The target, an archaeal NFACT RNA-binding domain-containing protein (possibly just one domain of it): MANFRKFTTSSGKIVLGGKSAENNEKLIKQVNPEETVLHTKAPGSPFANLKGKATKKDIKEAAVFCARYSQDWRDNKKDMIVHYFKGKDIYKNKLMPTGTFGVRKFKEITVKKEDIEKFQGEQK

The starting design, a 65-residue minibinder: MSREERLKRHLKRKYNAMFEKDGNKVTVYVSLARDVDRAEIVEDVKRILGNTDLDVVFGEFLRSF

Computed backbone of the complex, before any changes:
């Protein structure tokens, strides 16, 4: 049974996060085409899905959440680049193993170390 | 070893990249985690496949855990 990480932004939007390569596969299957998805630039990141319509503030908060649970954060504890894109821009072909996805276009945001450190974790 | 197998090994080793070919179109998938010289990749693709008229385009991929 798939259990996603869950975080609620300050505006009340839900962000779901994958816990493993296989869990990310299940997460991506439930993303709606116009919803925001996030992943750190570095490998070893959850895919995060910001449910519903995203504001810039929601995206920033979701990016902190994504970075906080990434391998790159665990290893380096530095400012991080997070990519974000729409569900419709994600694809999977036969070349791509479990947990690897193509992205047709993306934007990026830099998440400050200080903001990741202040992150309180999954919300109730 | 075929030209396509040589290209597959070369792209993986040198760029951590993958490709697919559909007729004259070659789509090279590059990792967003890594900056690569795309002009150099185009040159390598054409040289290894022995065809200078290929339409080389790029896609990007992300790898989770």
């Amino acid at each position: 049974m798939a259990n996603f990480r869950k975080f609620t932004t300050s505006s009340g939007k839900i962000v779901l996060g994958g816990k493993s390569a296989e869990n990310n596969e299940k997460l991506i299957k439930q993303v709606n085409p116009e919803e925001t998805v996030l992943h750190t630039k570095a490998p070893g990141s959850p895919f995060a899905n910001l449910k519903g319509k995203a504001t810039k503030k929601d995206i920033k908060e979701a990016a902190v959440f994504c970075a906080r649970y990434s391998q790159d954060w665990r290893d380096n504890k530095k400012d991080m680049i997070v990519h974000y894109f729409k569900g419709k821009d994600i694809y999977k072909n036969k070349l791509m193993p479990t947990g690897t996805f193509g992205v047709r276009k993306f934007k990026e945001i830099t998440v400050k170390k200080e903001d990741i450190e202040k992150f309180q974790g999954e919300q109730k | 070893m075929s030209r396509e197998e040589r290209l597959k090994r070369h792209l993986k080793r040198k760029y951590n990249a993958m490709f697919e070919k559909d007729g004259n179109k070659v789509t090279v998938y590059v990792s967003l985690a890594r900056d690569v010289d795309r002009a150099e990749i185009v040159e390598d693709v054409k040289r290894i496949l022995g065809n200078t008229d290929l339409d080389v385009v790029f896609g990007e991929f992300l790898r989770s855990f």

The site centred on the target's strand from T100 to V103. The binder's third strand ran alongside it, with backbone hydrogen bonds from E60 to V103 and from L62 to F101, and the tail ended with F65 against the target's K19, S20 and G44 to P46. On the flanks, binder L32 rested on target H83 and F106, while binder M18 and Y29 met the loop around L95. Nothing was measured in the lab: the structures and the effect of every change came from prediction. Each variant was built on and compared with the baseline, the best design up to that point.

The first variant, E20→D/R63→K, was a better predicted binder and became the baseline. Both mutations kept the charge and shortened the side chain. In the binder's first strand, E20 had grazed target N93 and L95, and D20 grazed only L95. In the third strand, K63 kept the arginine's backbone hydrogen bonds to target H39 and G44. These contacts did not explain the gain, and neither mutation could be credited alone.

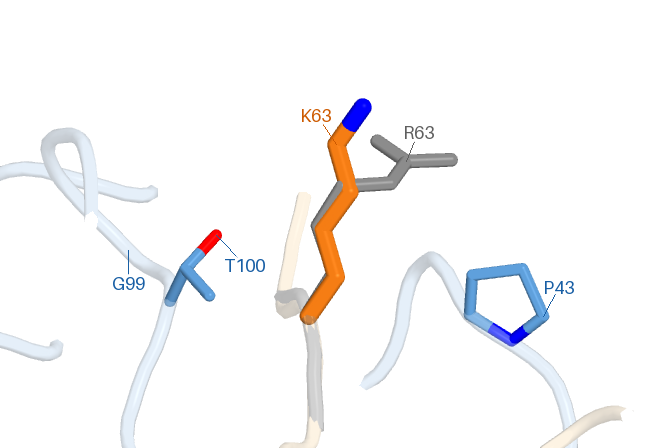
R63→K near target P43, G99 and T100, with the old side chain in gray, the new one in orange and target residues in blue. The close-ups each come from a single predicted structure, whose polar contacts are dashed; some don't hold up in repeat predictions, and the text doesn't count them.

L62→N came out far behind in the prediction, with no reliable placement on the target. The leucine had pointed from the third strand into a largely hydrophobic pocket of target H39, F47, F85 and V103. An amide there would probably give up its water without adequate compensation.

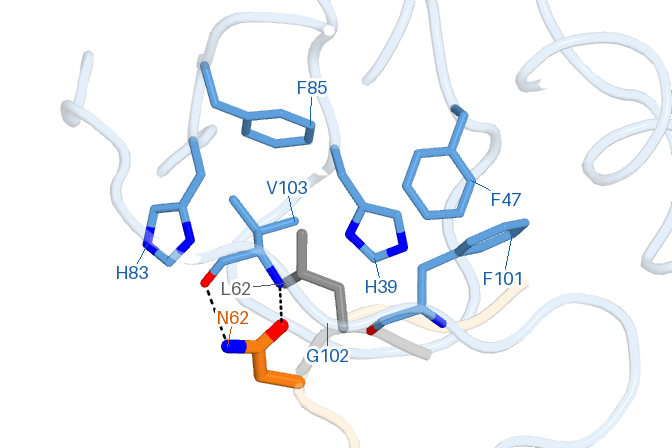
L62→N among target H39, F47, F85 and V103.

E60→L/F65→Y was a much poorer predicted binder, and it too lacked a dependable pose. E60 had bonded to target V103 through its backbone, which leucine could in principle also do. F65 had fitted between the target's K19–S20 and G44–P46 loops, where an added hydroxyl might not find room. Either mutation could have been responsible.

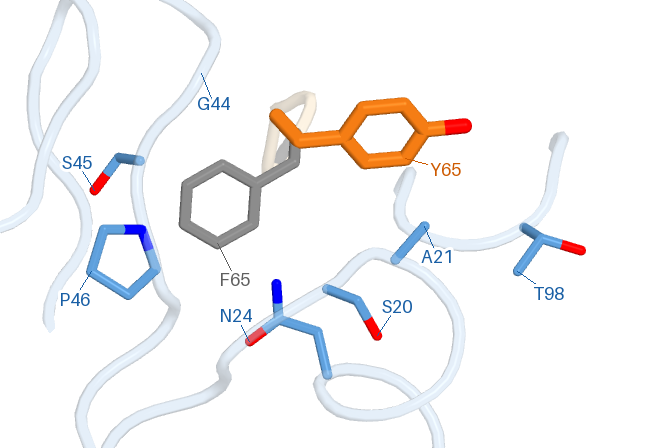
F65→Y beside target S20, G44, S45 and P46.

With L32→M/L62→N, the design came out behind the baseline. N62 hydrogen-bonded to target H39 and the backbone of T40 and K41, but lost the leucine's packing on F47, F85 and V103. In its binder loop, M32 kept target H83 and F106 and also reached V103. The loss was smaller than with L62→N alone, so the flexible methionine may have partly replaced the missing hydrophobic contact.

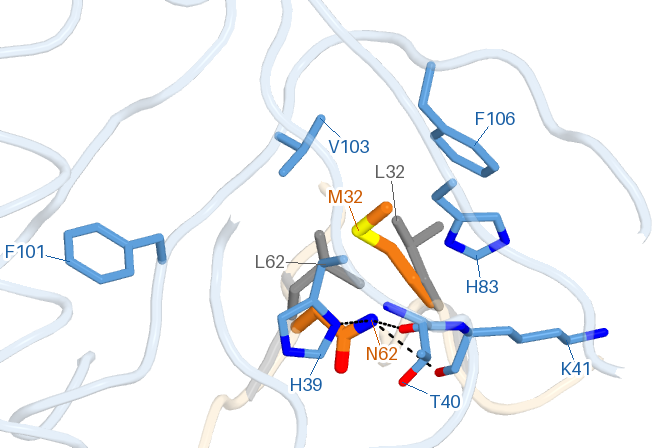
L32→M and L62→N near target H39, H83, V103 and F106.

L32→E fell far behind in the prediction and yielded no trustworthy complex. The leucine had covered target H83 and F106, and a carboxylate was presumably a poor match for a surface suited to nonpolar packing.

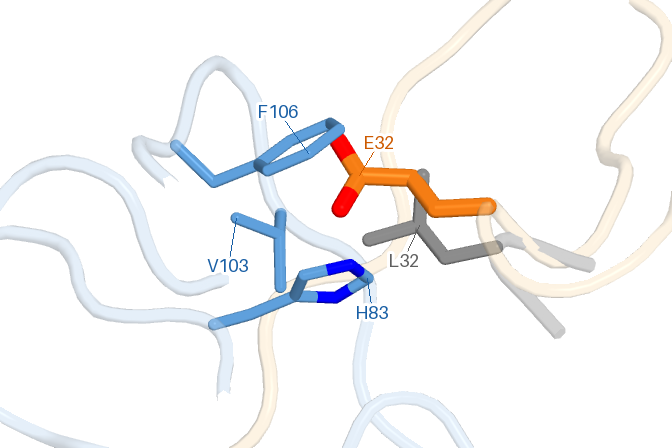
L32→E near target H83, V103 and F106, with the variant laid onto the earlier design's pose.

L62→D made a far poorer predicted binder, again with its position unresolved. Aspartate resembles leucine in shape, but burying its charge against target F47, F85 and V103 would be expected to cost a great deal.

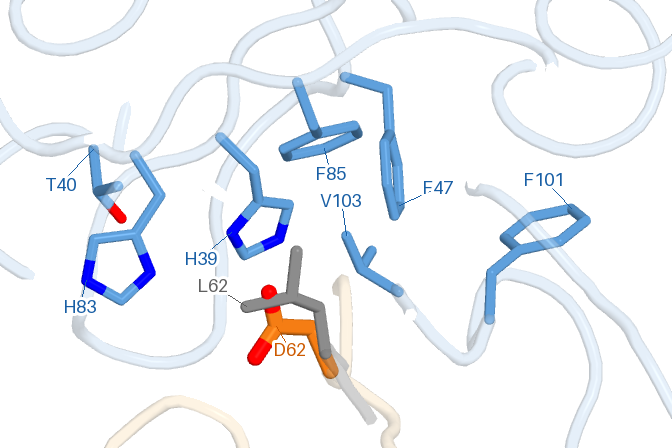
L62→D among target H39, F47, F85 and V103.

L62→A came out ahead in the prediction and was carried forward. The alanine no longer reached target F85 or V103, but still touched H39 and F47 and kept the backbone bond to F101. Meanwhile binder L32 picked up V103. A small nonpolar group may have let the strand and the neighbouring loop settle more comfortably, without the penalty of burying a polar one.

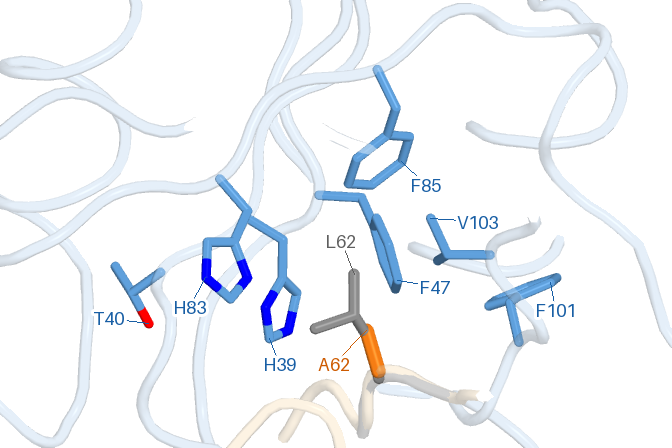
L62→A facing target H39, F47, F85 and V103.

L32→F was a much poorer predicted binder. The ring kept the leucine's contacts with target H83, V103 and F106 and added K41 and F85, while binder E60 came to rest on F106. The wider contact did not help, perhaps because a rigid ring was too bulky to fit without disturbing its surroundings.

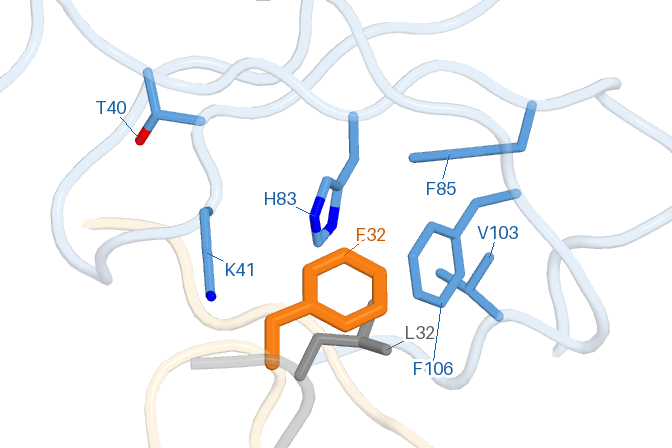
L32→F against target K41, H83, F85, V103 and F106.

K63→V came out behind in the prediction. The valine kept the backbone hydrogen bond to target H39 but lost the one to G44. Branching close to the main chain may have constrained the end of the binder's strand in a way that lysine and arginine had not, though the contacts could not establish this.

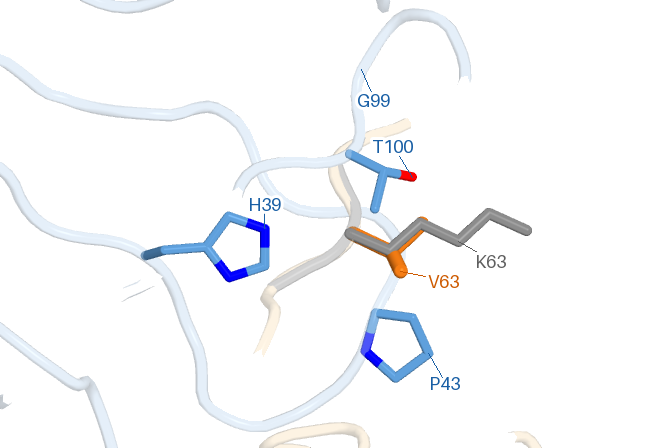
K63→V near target H39, P43, G99 and T100.

S64→L left the design far behind in the prediction. In the binder's tail, the serine had nestled against target N24, F47 and G99, hydrogen-bonding to N24 and to the backbone of G44 and G99. Leucine reached on to F101, but of those bonds kept only the main-chain one to G99. Binder A62 also lost its packing on H39, and K63 its bond to G44, as though the extra bulk had levered the segment out of place.

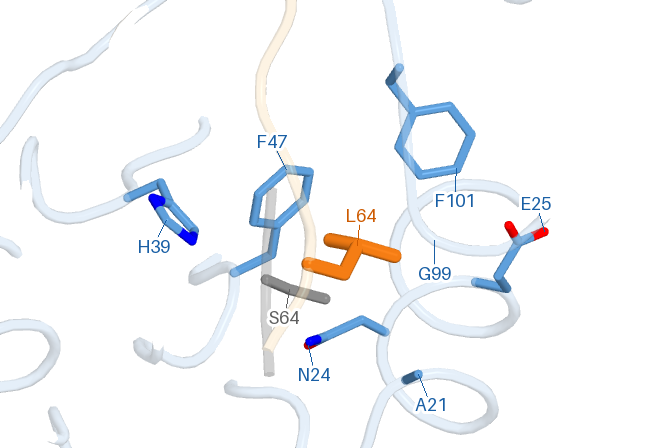
S64→L among target N24, F47, G99 and F101.

S64→R was also a far poorer predicted binder, and no convincing pose emerged. The snug space between target N24, F47 and G99 probably could not take a long, charged side chain.

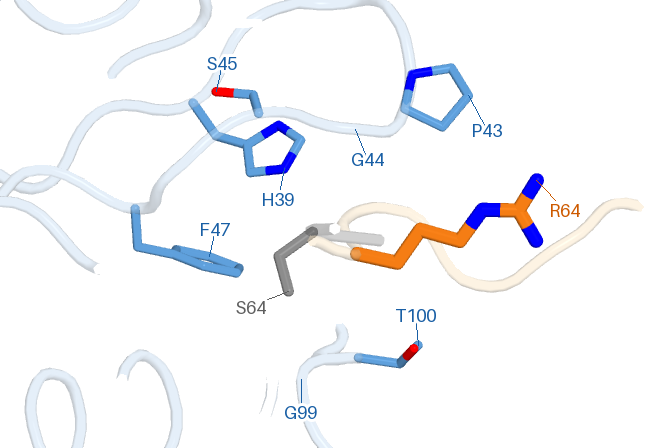
S64→R near target G44, F47 and G99.

S64→A was a better predicted binder and became the new baseline. Alanine gave up the hydroxyl's hydrogen bonds but kept the packing on target N24, F47 and G99 and the main-chain bond to G99. Both it and K63 lost their backbone bonds to G44, while binder F65 gained one to S45. Small size seemed to matter more here than polarity, and the G44 bonds appeared dispensable, so losing one was unlikely to be the whole story for K63→V.

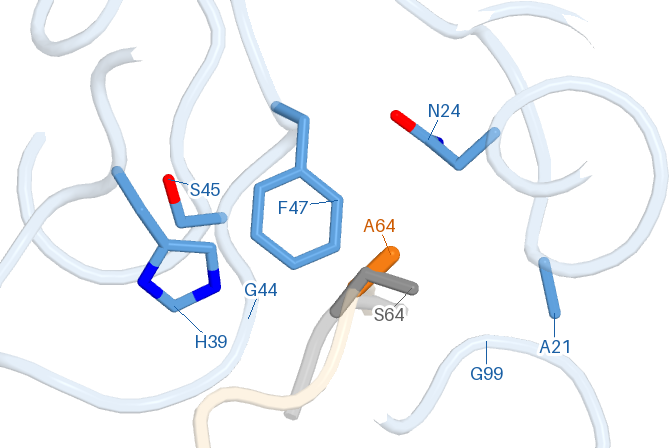
S64→A beside target N24, F47 and G99.

A33→Q came out about level in the prediction and was not kept. In the binder loop, the alanine had touched only target P43. Glutamine also lay along H39, K41 and A42, and hydrogen-bonded to H39 and the backbone of T40 and A42. Those bonds may have done no more than repay the cost of desolvating and ordering the side chain.

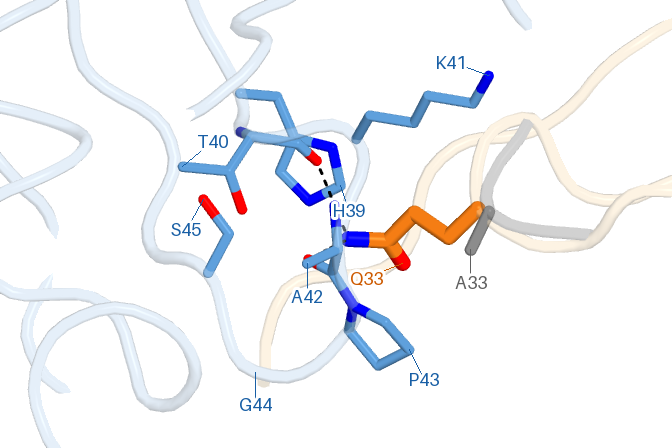
A33→Q along target H39, T40, K41, A42 and P43.

A33→Q/F61→Y likewise left predicted binding about unchanged, and the baseline stood. Q33 made much the same contacts, apart from the hydrogen bond to target H39. In the third strand, Y61 lay on target T100 just as the phenylalanine had, and its hydroxyl found no partner on the target.

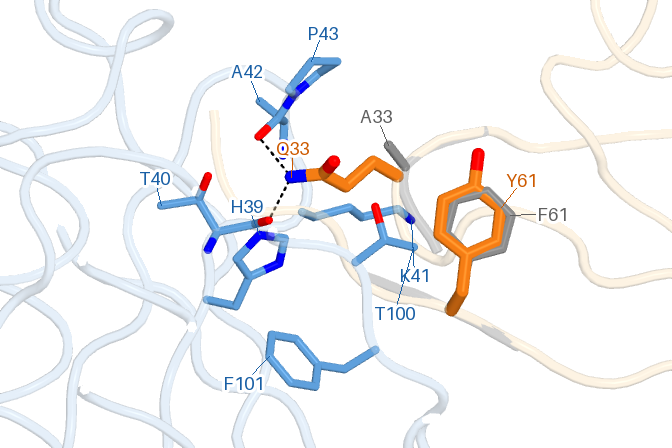
A33→Q near target H39 to P43, and F61→Y near T100 and F101.

A62→S came out far behind in the prediction. The serine kept target F47 and the backbone bond to F101, but traded packing on H39 for a hydrogen bond to it, while binder K63 gained a contact with T100. Since serine is scarcely larger than alanine, this pointed to polarity as the problem, in agreement with asparagine and aspartate.

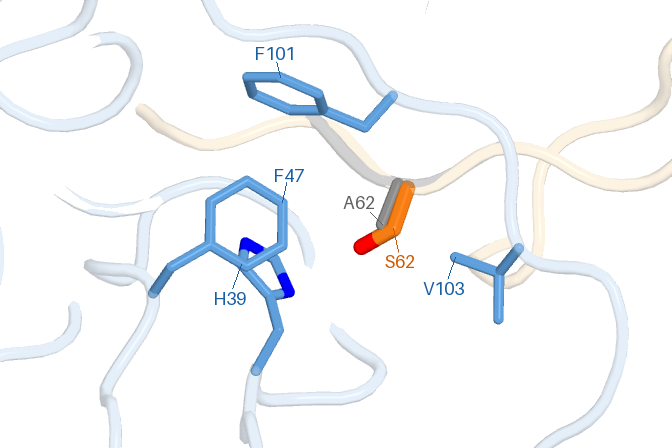
A62→S among target H39, F47, F101 and V103.

E60→T/A64→Q was a much poorer predicted binder, with no credible placement. E60 had paired with target V103 through its backbone, and A64 had fitted against N24, F47 and G99. Crowding by glutamine would match the leucine and arginine results at 64, but the two mutations were not separated.

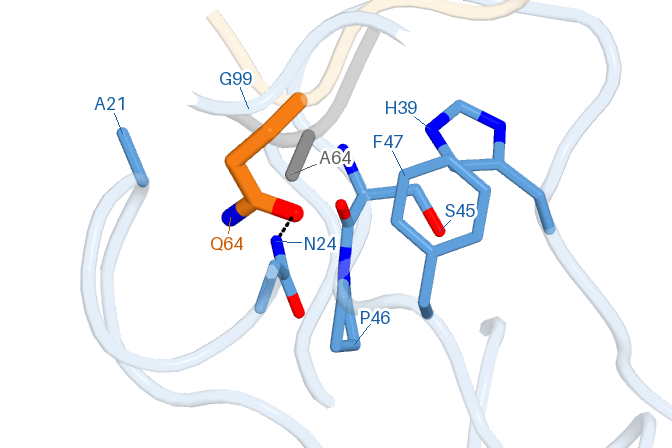
A64→Q near target N24, F47 and G99.

The best design overall carried E20→D/R63→K/L62→A/S64→A. It was a far better predicted binder than the start, with a confidently modelled interface: MSREERLKRHLKRKYNAMFDKDGNKVTVYVSLARDVDRAEIVEDVKRILGNTDLDVVFGEFAKAF

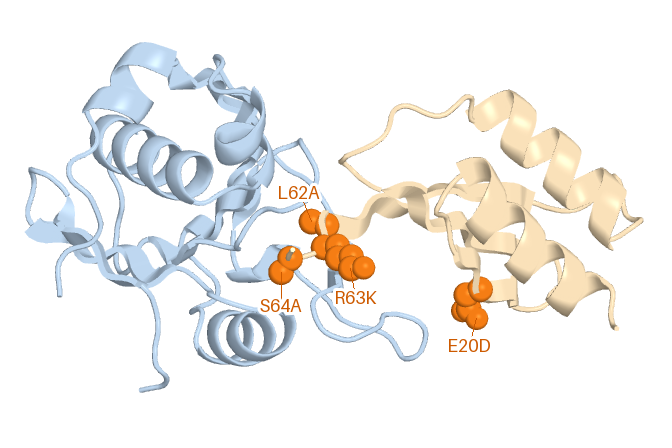
The final complex, with the target in pale blue, the binder in pale orange and the side chains that differ from the start as orange spheres.

For this target, the predictions favored a binder strand paired through its backbone with the target's, at 60 to V103 and 62 to F101, with further backbone bonds from 63 to H39, 64 to G99 and 65 to S45. They preferred alanine at both positions facing target F47: polar or charged residues did badly at 62, as did large ones at 64. Position 32 suited a medium-sized aliphatic side chain against H83, V103 and F106, rather than a carboxylate or an aromatic ring, and lysine beat valine at 63. Either phenylalanine or tyrosine served at 61, and extra hydrogen bonds from 33 brought no benefit.

The final model also had binder F65 between the target's loops, M18, D20 and Y29 on L95, and a salt bridge from D35 to K41. None of these was tested alone, nor was E60, though both variants that replaced it fared badly. Overall, the predictions favored close backbone pairing with small nonpolar side chains at the centre, and disfavored adding bulk or polar groups there for the sake of extra contacts.